Side-chain replacements in a minibinder against a Nocardia HEAT repeat protein

A phenylalanine ring marks one end of a largely helical site on the target, a HEAT repeat domain-containing protein from Nocardia. From there the surface runs past tyrosines and charged side chains to an acidic loop.

The target sequence, possibly one domain of the protein: MEWDVRRDATWLLGNLLPDTEALHRLTALLEDEDTAVEQEAAEVLVRRGDSYGLLAVLANLGARVEDPDADYIAYRLRELQLFEQIPVLQLARQYADKYPSGPIHEGIRQLEDLFGAEVAPDG

The starting minibinder, 69 residues long: MTEADEREIRSLLETFLRMAEARGMTSPAAIEIVAKLALSAFVRNNGGSRERREEARAKVREILDELTS

In silico complex, binder last:
Amino acid sequence: MEWDVRRDATWLLGNLLPDTEALHRLTALLEDEDTAVEQEAAEVLVRRGDSYGLLAVLANLGARVEDPDADYIAYRLRELQLFEQIPVLQLARQYADKYPSGPIHEGIRQLEDLFGAEVAPDG
Amino acid sequence: MTEADEREIRSLLETFLRMAEARGMTSPAAIEIVAKLALSAFVRNNGGSRERREEARAKVREILDELTS
Repeated sequence: MEWDVRRDATWLLGNLLPDTEALHRLTALLEDEDTAVEQEAAEVLVRRGDSYGLLAVLANLGARVEDPDADYIAYRLRELQLFEQIPVLQLARQYADKYPSGPIHEGIRQLEDLFGAEVAPDG
Repeated sequence: MTEADEREIRSLLETFLRMAEARGMTSPAAIEIVAKLALSAFVRNNGGSRERREEARAKVREILDELTS
């Protein structure tokens, strides 16, 4: 299946959220072989997946700290934060105390490293 | 990499540089953020196989260096 077909399917799956199977399929697409698909899945999960979607993306970033393909997800999140006024980091910070270690913790740390200085401390 | 791809990369870099400048992001670190955002956007629009990403990364660097000389 071509990458652009898989990318477009992320939005169809997003329309089904909070359906559990749609959530699982979107989460699997975070590790698609094509980073265009990975980015889109991450955006859909953040925009439409509530806390479950956000946590899935954070966990993926944290589990893939040495995988340069995951950087494209982080760059898309930065774009959403900076230019589309989606409060990704502020939402992620709400989970810092709940996840003091592990993949979600590491994902939050990665976002802090990438754009924490550009986001107000309380937000 | 086609001439159309290069034009798209240039357009993305110019757009993100303008947006970054409007937000007061003019440091060398901010310029590196612009490079990464443009690369990510190009890949999102055109596909992100390994070969495509590596080729685009090199071209983004080349054009950004020209724009910020």

The binder's first helix meets that ring, target Phe83. Its second helix lies across the middle of the site, and the following loop and third helix reach target Thr35. Every structure and outcome here comes from computation, and none from measurement. Each variant carries replacements in the template, meaning the best binder so far.

1. Before M19A goes on the order sheet, is it expected to hurt binding? Result: No, it is predicted to be essentially neutral, and the template stays. Binder Met19, in the first helix, rests against target Phe83, and alanine keeps that contact, which suggests that methionine's extra length adds little. Elsewhere, binder Arg44 loses its hydrogen bond to target Gln39 at no evident cost.

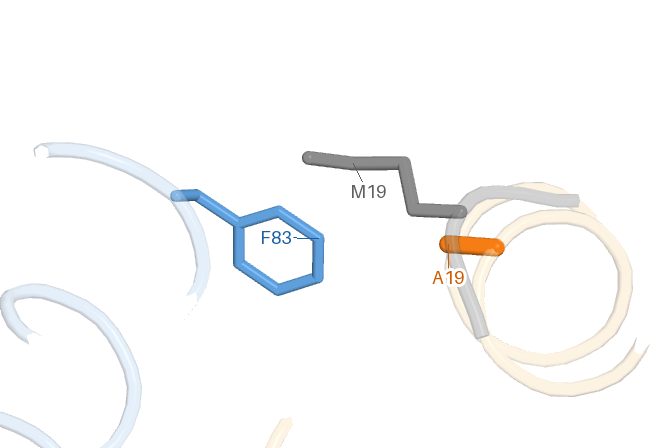
M19A beside target Phe83, with the old side chain in gray, the new one in orange and the target residue in blue. Dashes in these pictures mark polar contacts in a single prediction; only those that persist from model to model count as bonds in the text.

2. Does F16Y deserve priority when choosing binders to make? Result: Yes, predicted binding rises, and this variant becomes the template. Binder Phe16, in the first helix, lies against target Glu79 and Phe83. Tyrosine preserves that packing and adds a hydrogen bond to Glu79. The gain probably comes from offering the carboxylate a hydroxyl without giving up the ring.

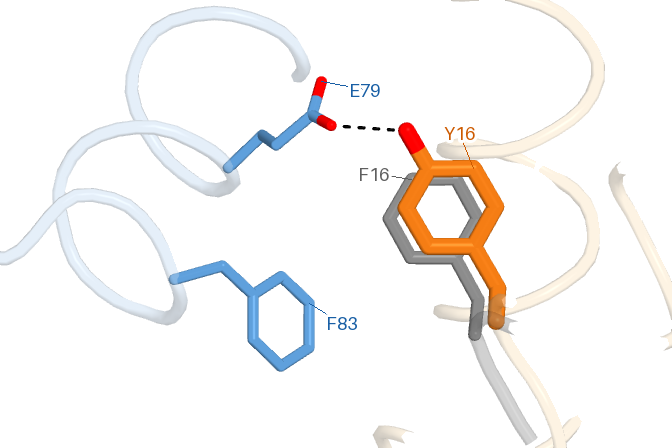
F16Y with target Glu79 and Phe83.

3. If we introduce R44D, should we expect the binder to improve? Result: No, expect a steep decline; the template keeps Arg44. From the second helix, this arginine forms a salt bridge with target Glu79, hydrogen-bonds to target Gln39 and, through its backbone, to target Arg7. It also lies against target Arg76 despite their like charges. With aspartate, the binder cannot be placed reliably. A short, negative side chain presumably lacks both the reach and the charge to pair with Glu79.

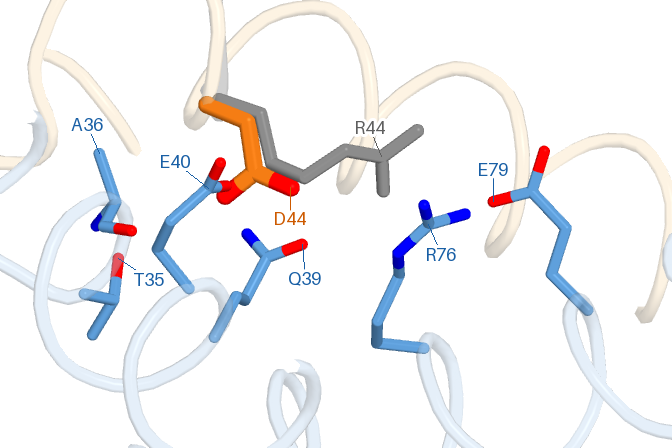
R44D laid onto the template's pose, with target Gln39, Glu40, Arg76 and Glu79.

4. Were the binder to carry K36N, L37F and R44P, how would it fare against the template? Result: Likely far worse, so the set is dropped. In the template's second helix, Lys36 contacts target Tyr75, Leu37 contacts target Tyr75 and Glu79, and Arg44 supplies the salt bridge. No dependable complex emerges for the variant. Proline removes the charge and may distort the helix, but the three effects cannot be separated here.

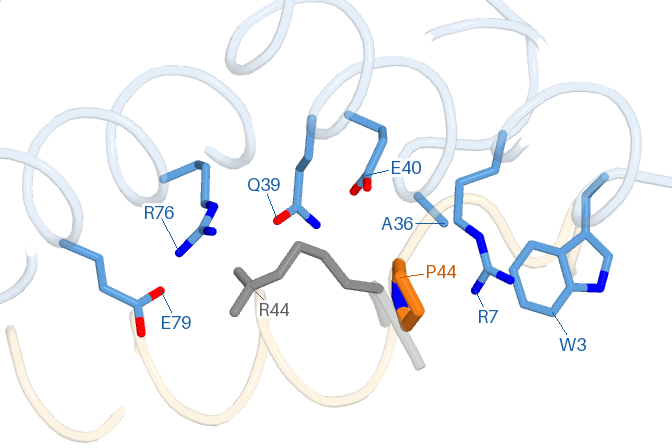
R44P laid onto the template's pose, with target Arg7, Gln39, Arg76 and Glu79.

5. What does R44L do to binding? Result: It greatly weakens predicted binding and is not kept. Leucine suits a helix and brings no negative charge, yet the binder's position again becomes uncertain. Taken with the aspartate variant, this suggests that the site needs arginine's polar contacts with target Gln39 and Glu79, which a hydrocarbon side chain cannot make.

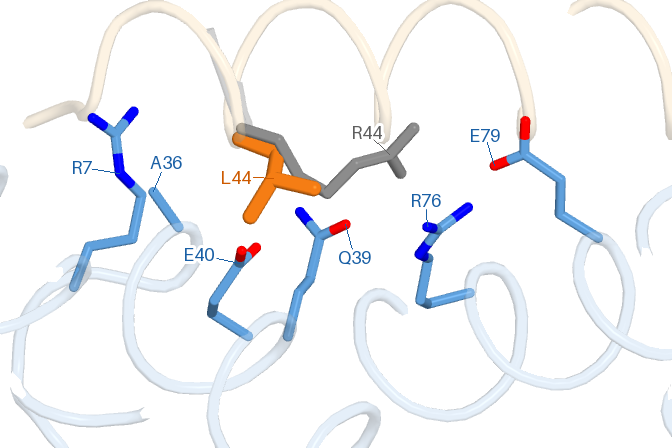
R44L laid onto the template's pose, with target Gln39, Arg76 and Glu79.

6. Does L39V weaken binding? Result: Yes, it is predicted to, and Leu39 stays. This second-helix binder residue leans on target Tyr72, as does the valine. The shorter, beta-branched side chain may cover the ring less well or sit less comfortably in a helix, though the contacts alone do not explain the decline.

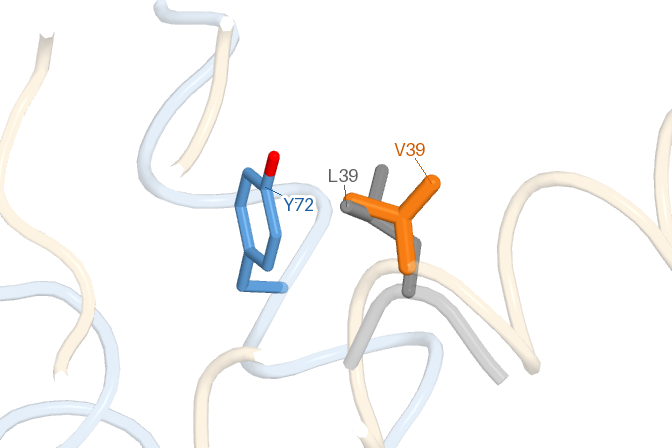
L39V with target Tyr72.

7. Before we order R23N, should we expect it to hurt binding? Result: Yes, predicted binding suffers, and the template is unchanged. Binder Arg23, in the first helix, lies along target Leu82 and Phe83 and hydrogen-bonds to the Leu82 backbone. Asparagine only grazes Phe83, apparently too short to do either job. A new contact between binder Ile33 and target Glu118 does not make up the difference.

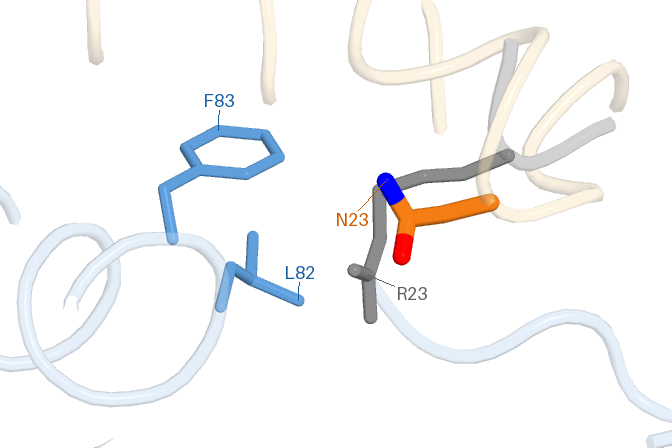
R23N with target Leu82 and Phe83.

8. Should a variant with Y16G, V43F and R44G take priority? Result: No, predicted binding falls sharply, and it is set aside. The glycines strip away the binder side chains that bond to target Glu79. Phenylalanine adds bulk where binder Val43, in the second helix, fits against target Thr35, Ala36 and Tyr72. The modelled arrangement is unreliable, and any of these replacements could contribute.

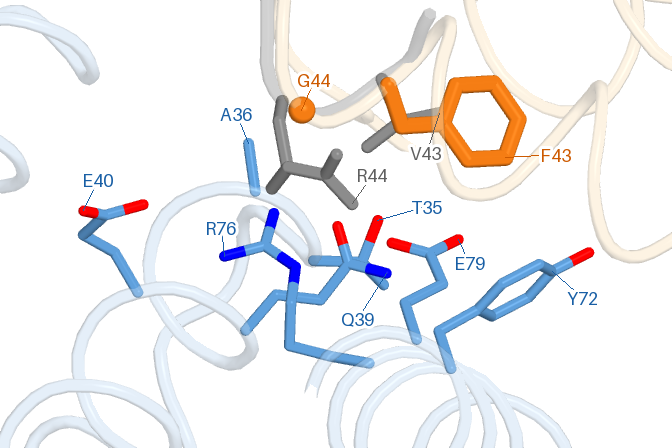
R44G and V43F with target Thr35, Ala36, Gln39, Tyr72, Arg76 and Glu79.

9. If we introduce G47Y, is improvement likely? Result: No, expect a large decline; Gly47 remains. This binder loop residue only brushes target Trp3, Asp34 and Ala36, yet with tyrosine no convincing bound position is found. Glycine may permit a turn that other residues resist, or there may be no room for a ring.

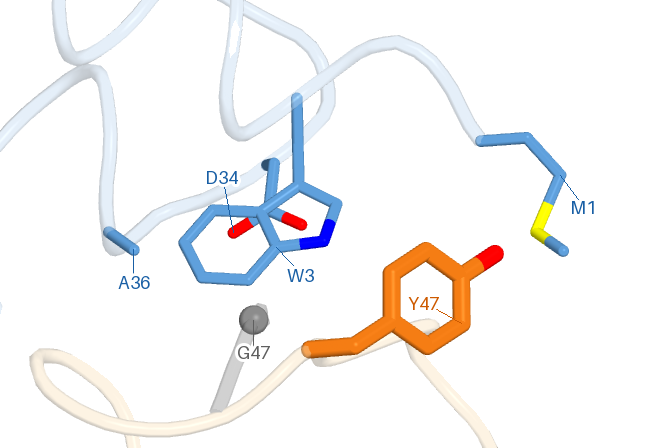
G47Y with target Met1, Trp3, Asp34 and Ala36.

10. Were the binder to carry N45E, how would it compare with the template? Result: Likely on par, so Asn45 is retained. Near the end of the binder's second helix, either side chain makes only glancing contact with target Trp3 and Arg7, and glutamate forms no salt bridge with that arginine. Binder Ser40 gains contact with target Tyr75 without noticeable benefit.

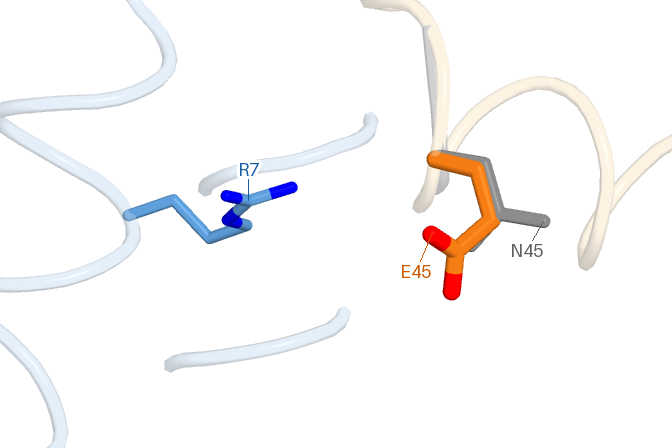
N45E with target Arg7.

11. What does R23L do to binding? Result: It weakens computed binding severely and is discarded. Leucine still meets target Phe83, but loses the packing on target Leu82 and the hydrogen bond to its backbone. Hydrophobic contact with the ring alone seems a poor substitute for arginine's length and polar tip.

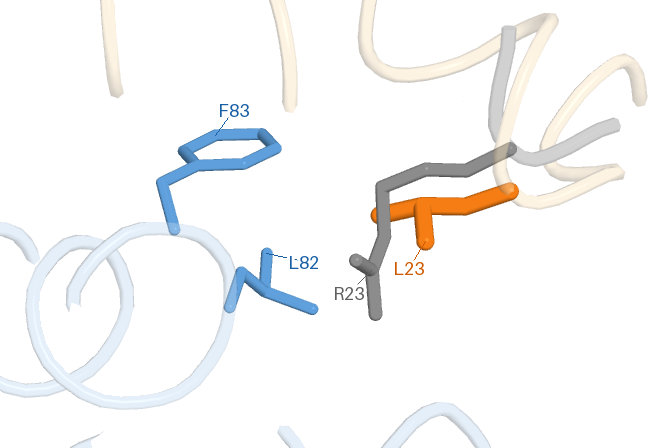
R23L with target Leu82 and Phe83.

12. Does R23V weaken binding? Result: Yes, by a wide predicted margin, and Arg23 stays. The complex is too uncertain for its contacts to be read. Like asparagine and leucine, valine is shorter than arginine and uncharged, which fits the idea that this position must reach past target Phe83 to Leu82.

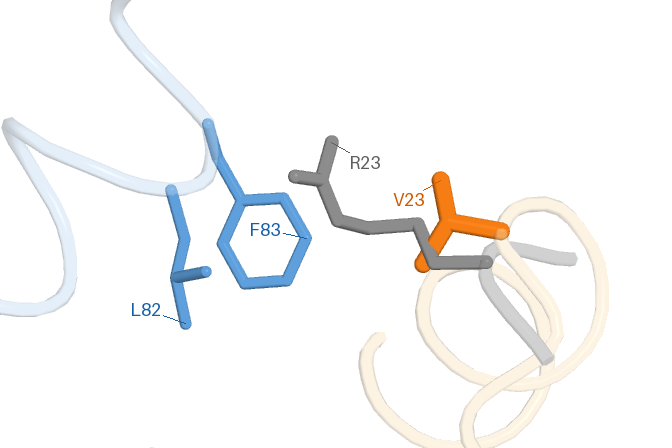
R23V with target Leu82 and Phe83.

13. Before M19K joins the order sheet, is it likely to hurt binding? Result: No, it is predicted to help, and it enters the template. Lysine lies against target Phe83 just as methionine and alanine do, so the contacts leave the gain unexplained. Since alanine is neutral in effect, the positive charge may be what matters, perhaps through attraction to the ring or to the target's acidic groups.

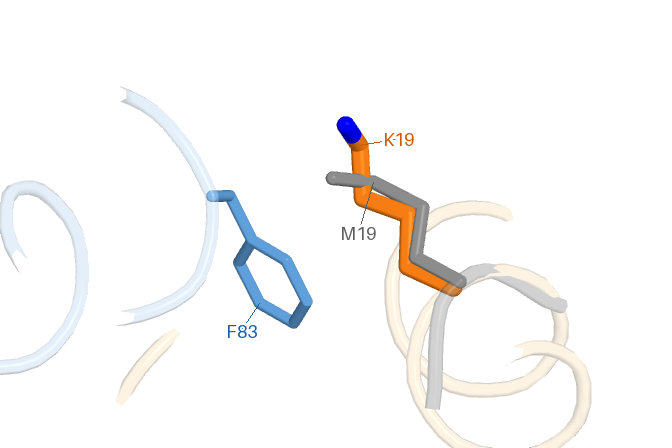
M19K with target Phe83.

14. Should G48E be a priority? Result: No, modelled binding drops steeply, and Gly48 is kept. The backbone of this binder loop residue hydrogen-bonds to target Asp34 and Thr35. Glutamate retains the Asp34 bond but merely rests against Thr35, and it brings negative charge close to target Asp34 and Asp69. Binder Leu39 also loses contact with target Tyr72, and binder Arg53 with Thr35. Repulsion and lost hydrogen bonding plausibly unseat this end of the interface.

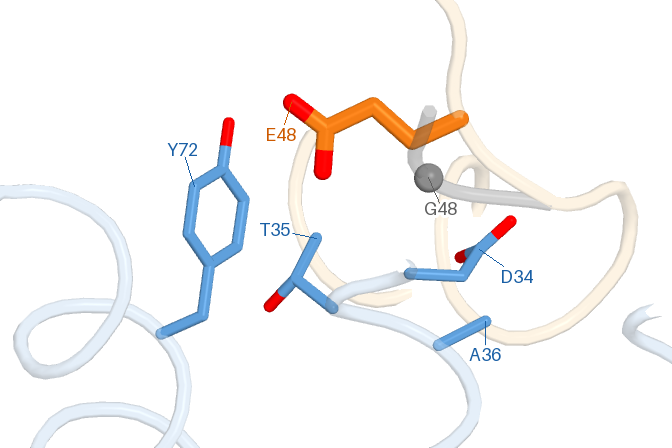
G48E with target Asp34, Thr35, Ala36 and Tyr72.

15. If we introduce R23M, I33E and G47I together, should the binder improve? Result: No, expect a major decline; none is carried forward. Methionine lacks the group that bonds to target Leu82, glutamate replaces a second-helix hydrophobic contact with target Arg78, and isoleucine adds bulk to the loop. No trustworthy placement results. The earlier replacements of binder Arg23 and Gly47 make both positions suspects, while the effect of I33E is unknown.

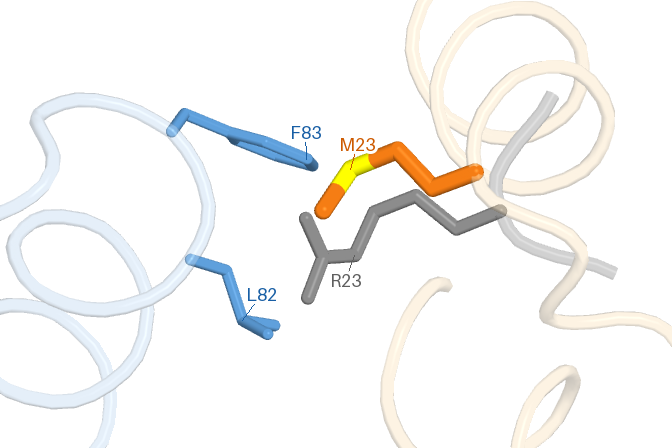
R23M with target Leu82 and Phe83.

16. With L39F, how would the binder fare relative to the template? Result: Likely much worse, so leucine stays. Phenylalanine still contacts target Tyr72, and binder Arg53 gains a hydrogen bond to that tyrosine. However, binder Leu37 parts from target Tyr75, binder Val43 parts from Tyr72, and binder Ser40 loses its side-chain hydrogen bond to target Gln39. The larger ring appears to disturb the seating of the second helix. With valine also unfavorable, leucine's size and shape seem to matter.

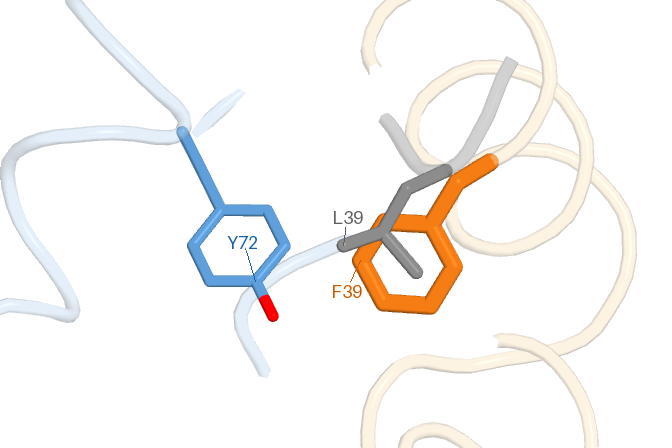
L39F with target Tyr72.

17. What does L37F alone do to binding? Result: It strengthens predicted binding and joins the template. Binder Leu37 touches target Tyr75, Glu79 and Phe83; phenylalanine keeps these and extends to target Arg78 and Leu82. Fuller coverage of this patch probably outweighs the loss of the side-chain hydrogen bond from binder Ser40 to target Gln39. The decline in variant 4 therefore likely involves the accompanying replacements.

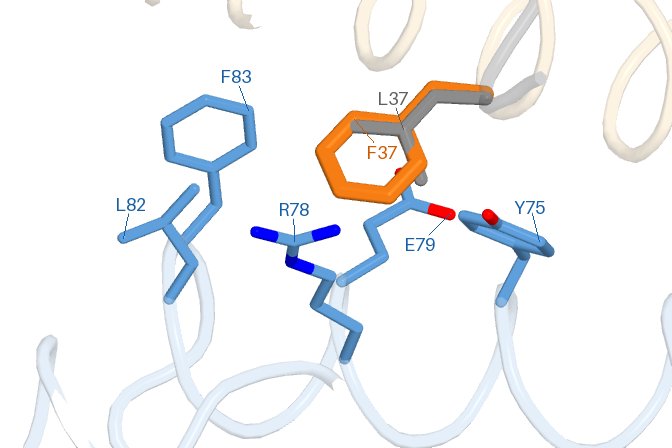
L37F with target Tyr75, Arg78, Glu79, Leu82 and Phe83.

18. Do I33V, K36R and S40G together weaken binding? Result: No, they are predicted to strengthen it, and all three enter the template. These second-helix positions keep their partners: Val33 meets target Arg78, Arg36 meets target Tyr75, and the Gly40 backbone bonds to target Gln39. Arginine may lie well on the tyrosine ring, and the smaller residues may allow a closer approach, but the contacts neither explain the gain nor single out a replacement.

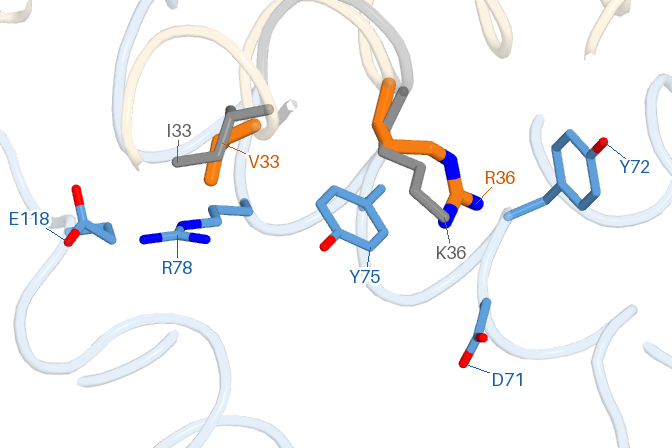
I33V and K36R with target Asp71, Tyr72, Tyr75, Arg78 and Glu118.

19. Before N46Y is ordered, should we expect it to hurt binding? Result: Yes, predicted binding suffers badly, and Asn46 stays. At the end of the binder's second helix, this asparagine just skims target Trp3. With tyrosine, the binder has no well-defined position on the target. Crowding beside the loop is possible, but so slight an original contact does not explain the loss.

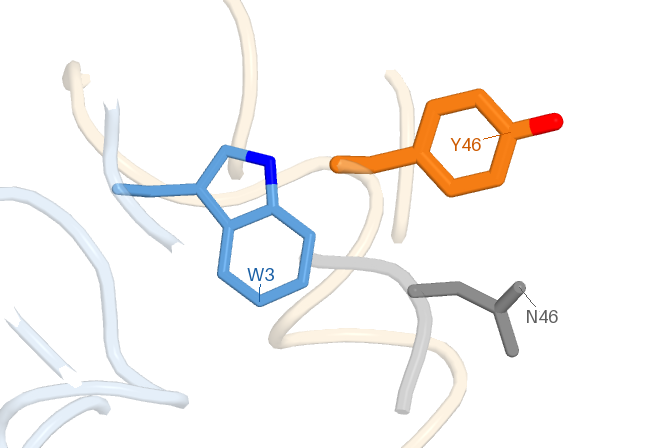
N46Y laid onto the template's pose, with target Trp3.

The best design overall is variant 18, which carries F16Y, M19K, I33V, K36R, L37F and S40G. It is predicted to bind far better than the starting minibinder, and its interface is modelled with confidence.

Its sequence: MTEADEREIRSLLETYLRKAEARGMTSPAAIEVVARFALGAFVRNNGGSRERREEARAKVREILDELTS

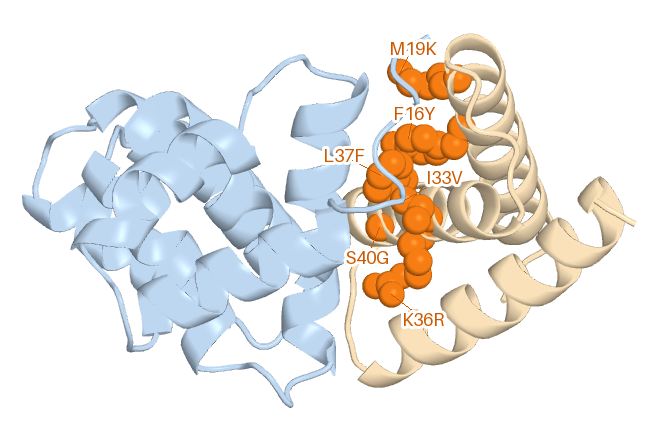
The whole final complex, with the target in pale blue, the binder in pale orange and the side chains that differ from the start as orange spheres.

Around target Glu79, Leu82 and Phe83, the predictions favor aromatic rings flanked by long, positive side chains. Binder Tyr16 combines packing with a hydrogen bond, Phe37 spreads across the patch, and Lys19 and Arg23 lie against target Phe83. Arginine is preferred over the shorter residues tried at 23, although its bond to target Leu82 is absent from the final model.

In the middle of the site, they favor binder Arg44 for its bonds to target Gln39 and Glu79, and binder Leu39 against target Tyr72. Binder Val33, Arg36 and Gly40 are supported only as a set. Near target Asp34 and Thr35, they favor glycines at binder positions 47 and 48. Binder Val43 and Arg53 also pack there, the latter pairing with target Asp69, though neither is tested alone.

The predictions argue against shortening or neutralizing binder Arg23 or Arg44, swapping Leu39 for valine or phenylalanine, putting large rings at 46 or 47, and placing an acidic side chain at 48, beside the target's aspartates.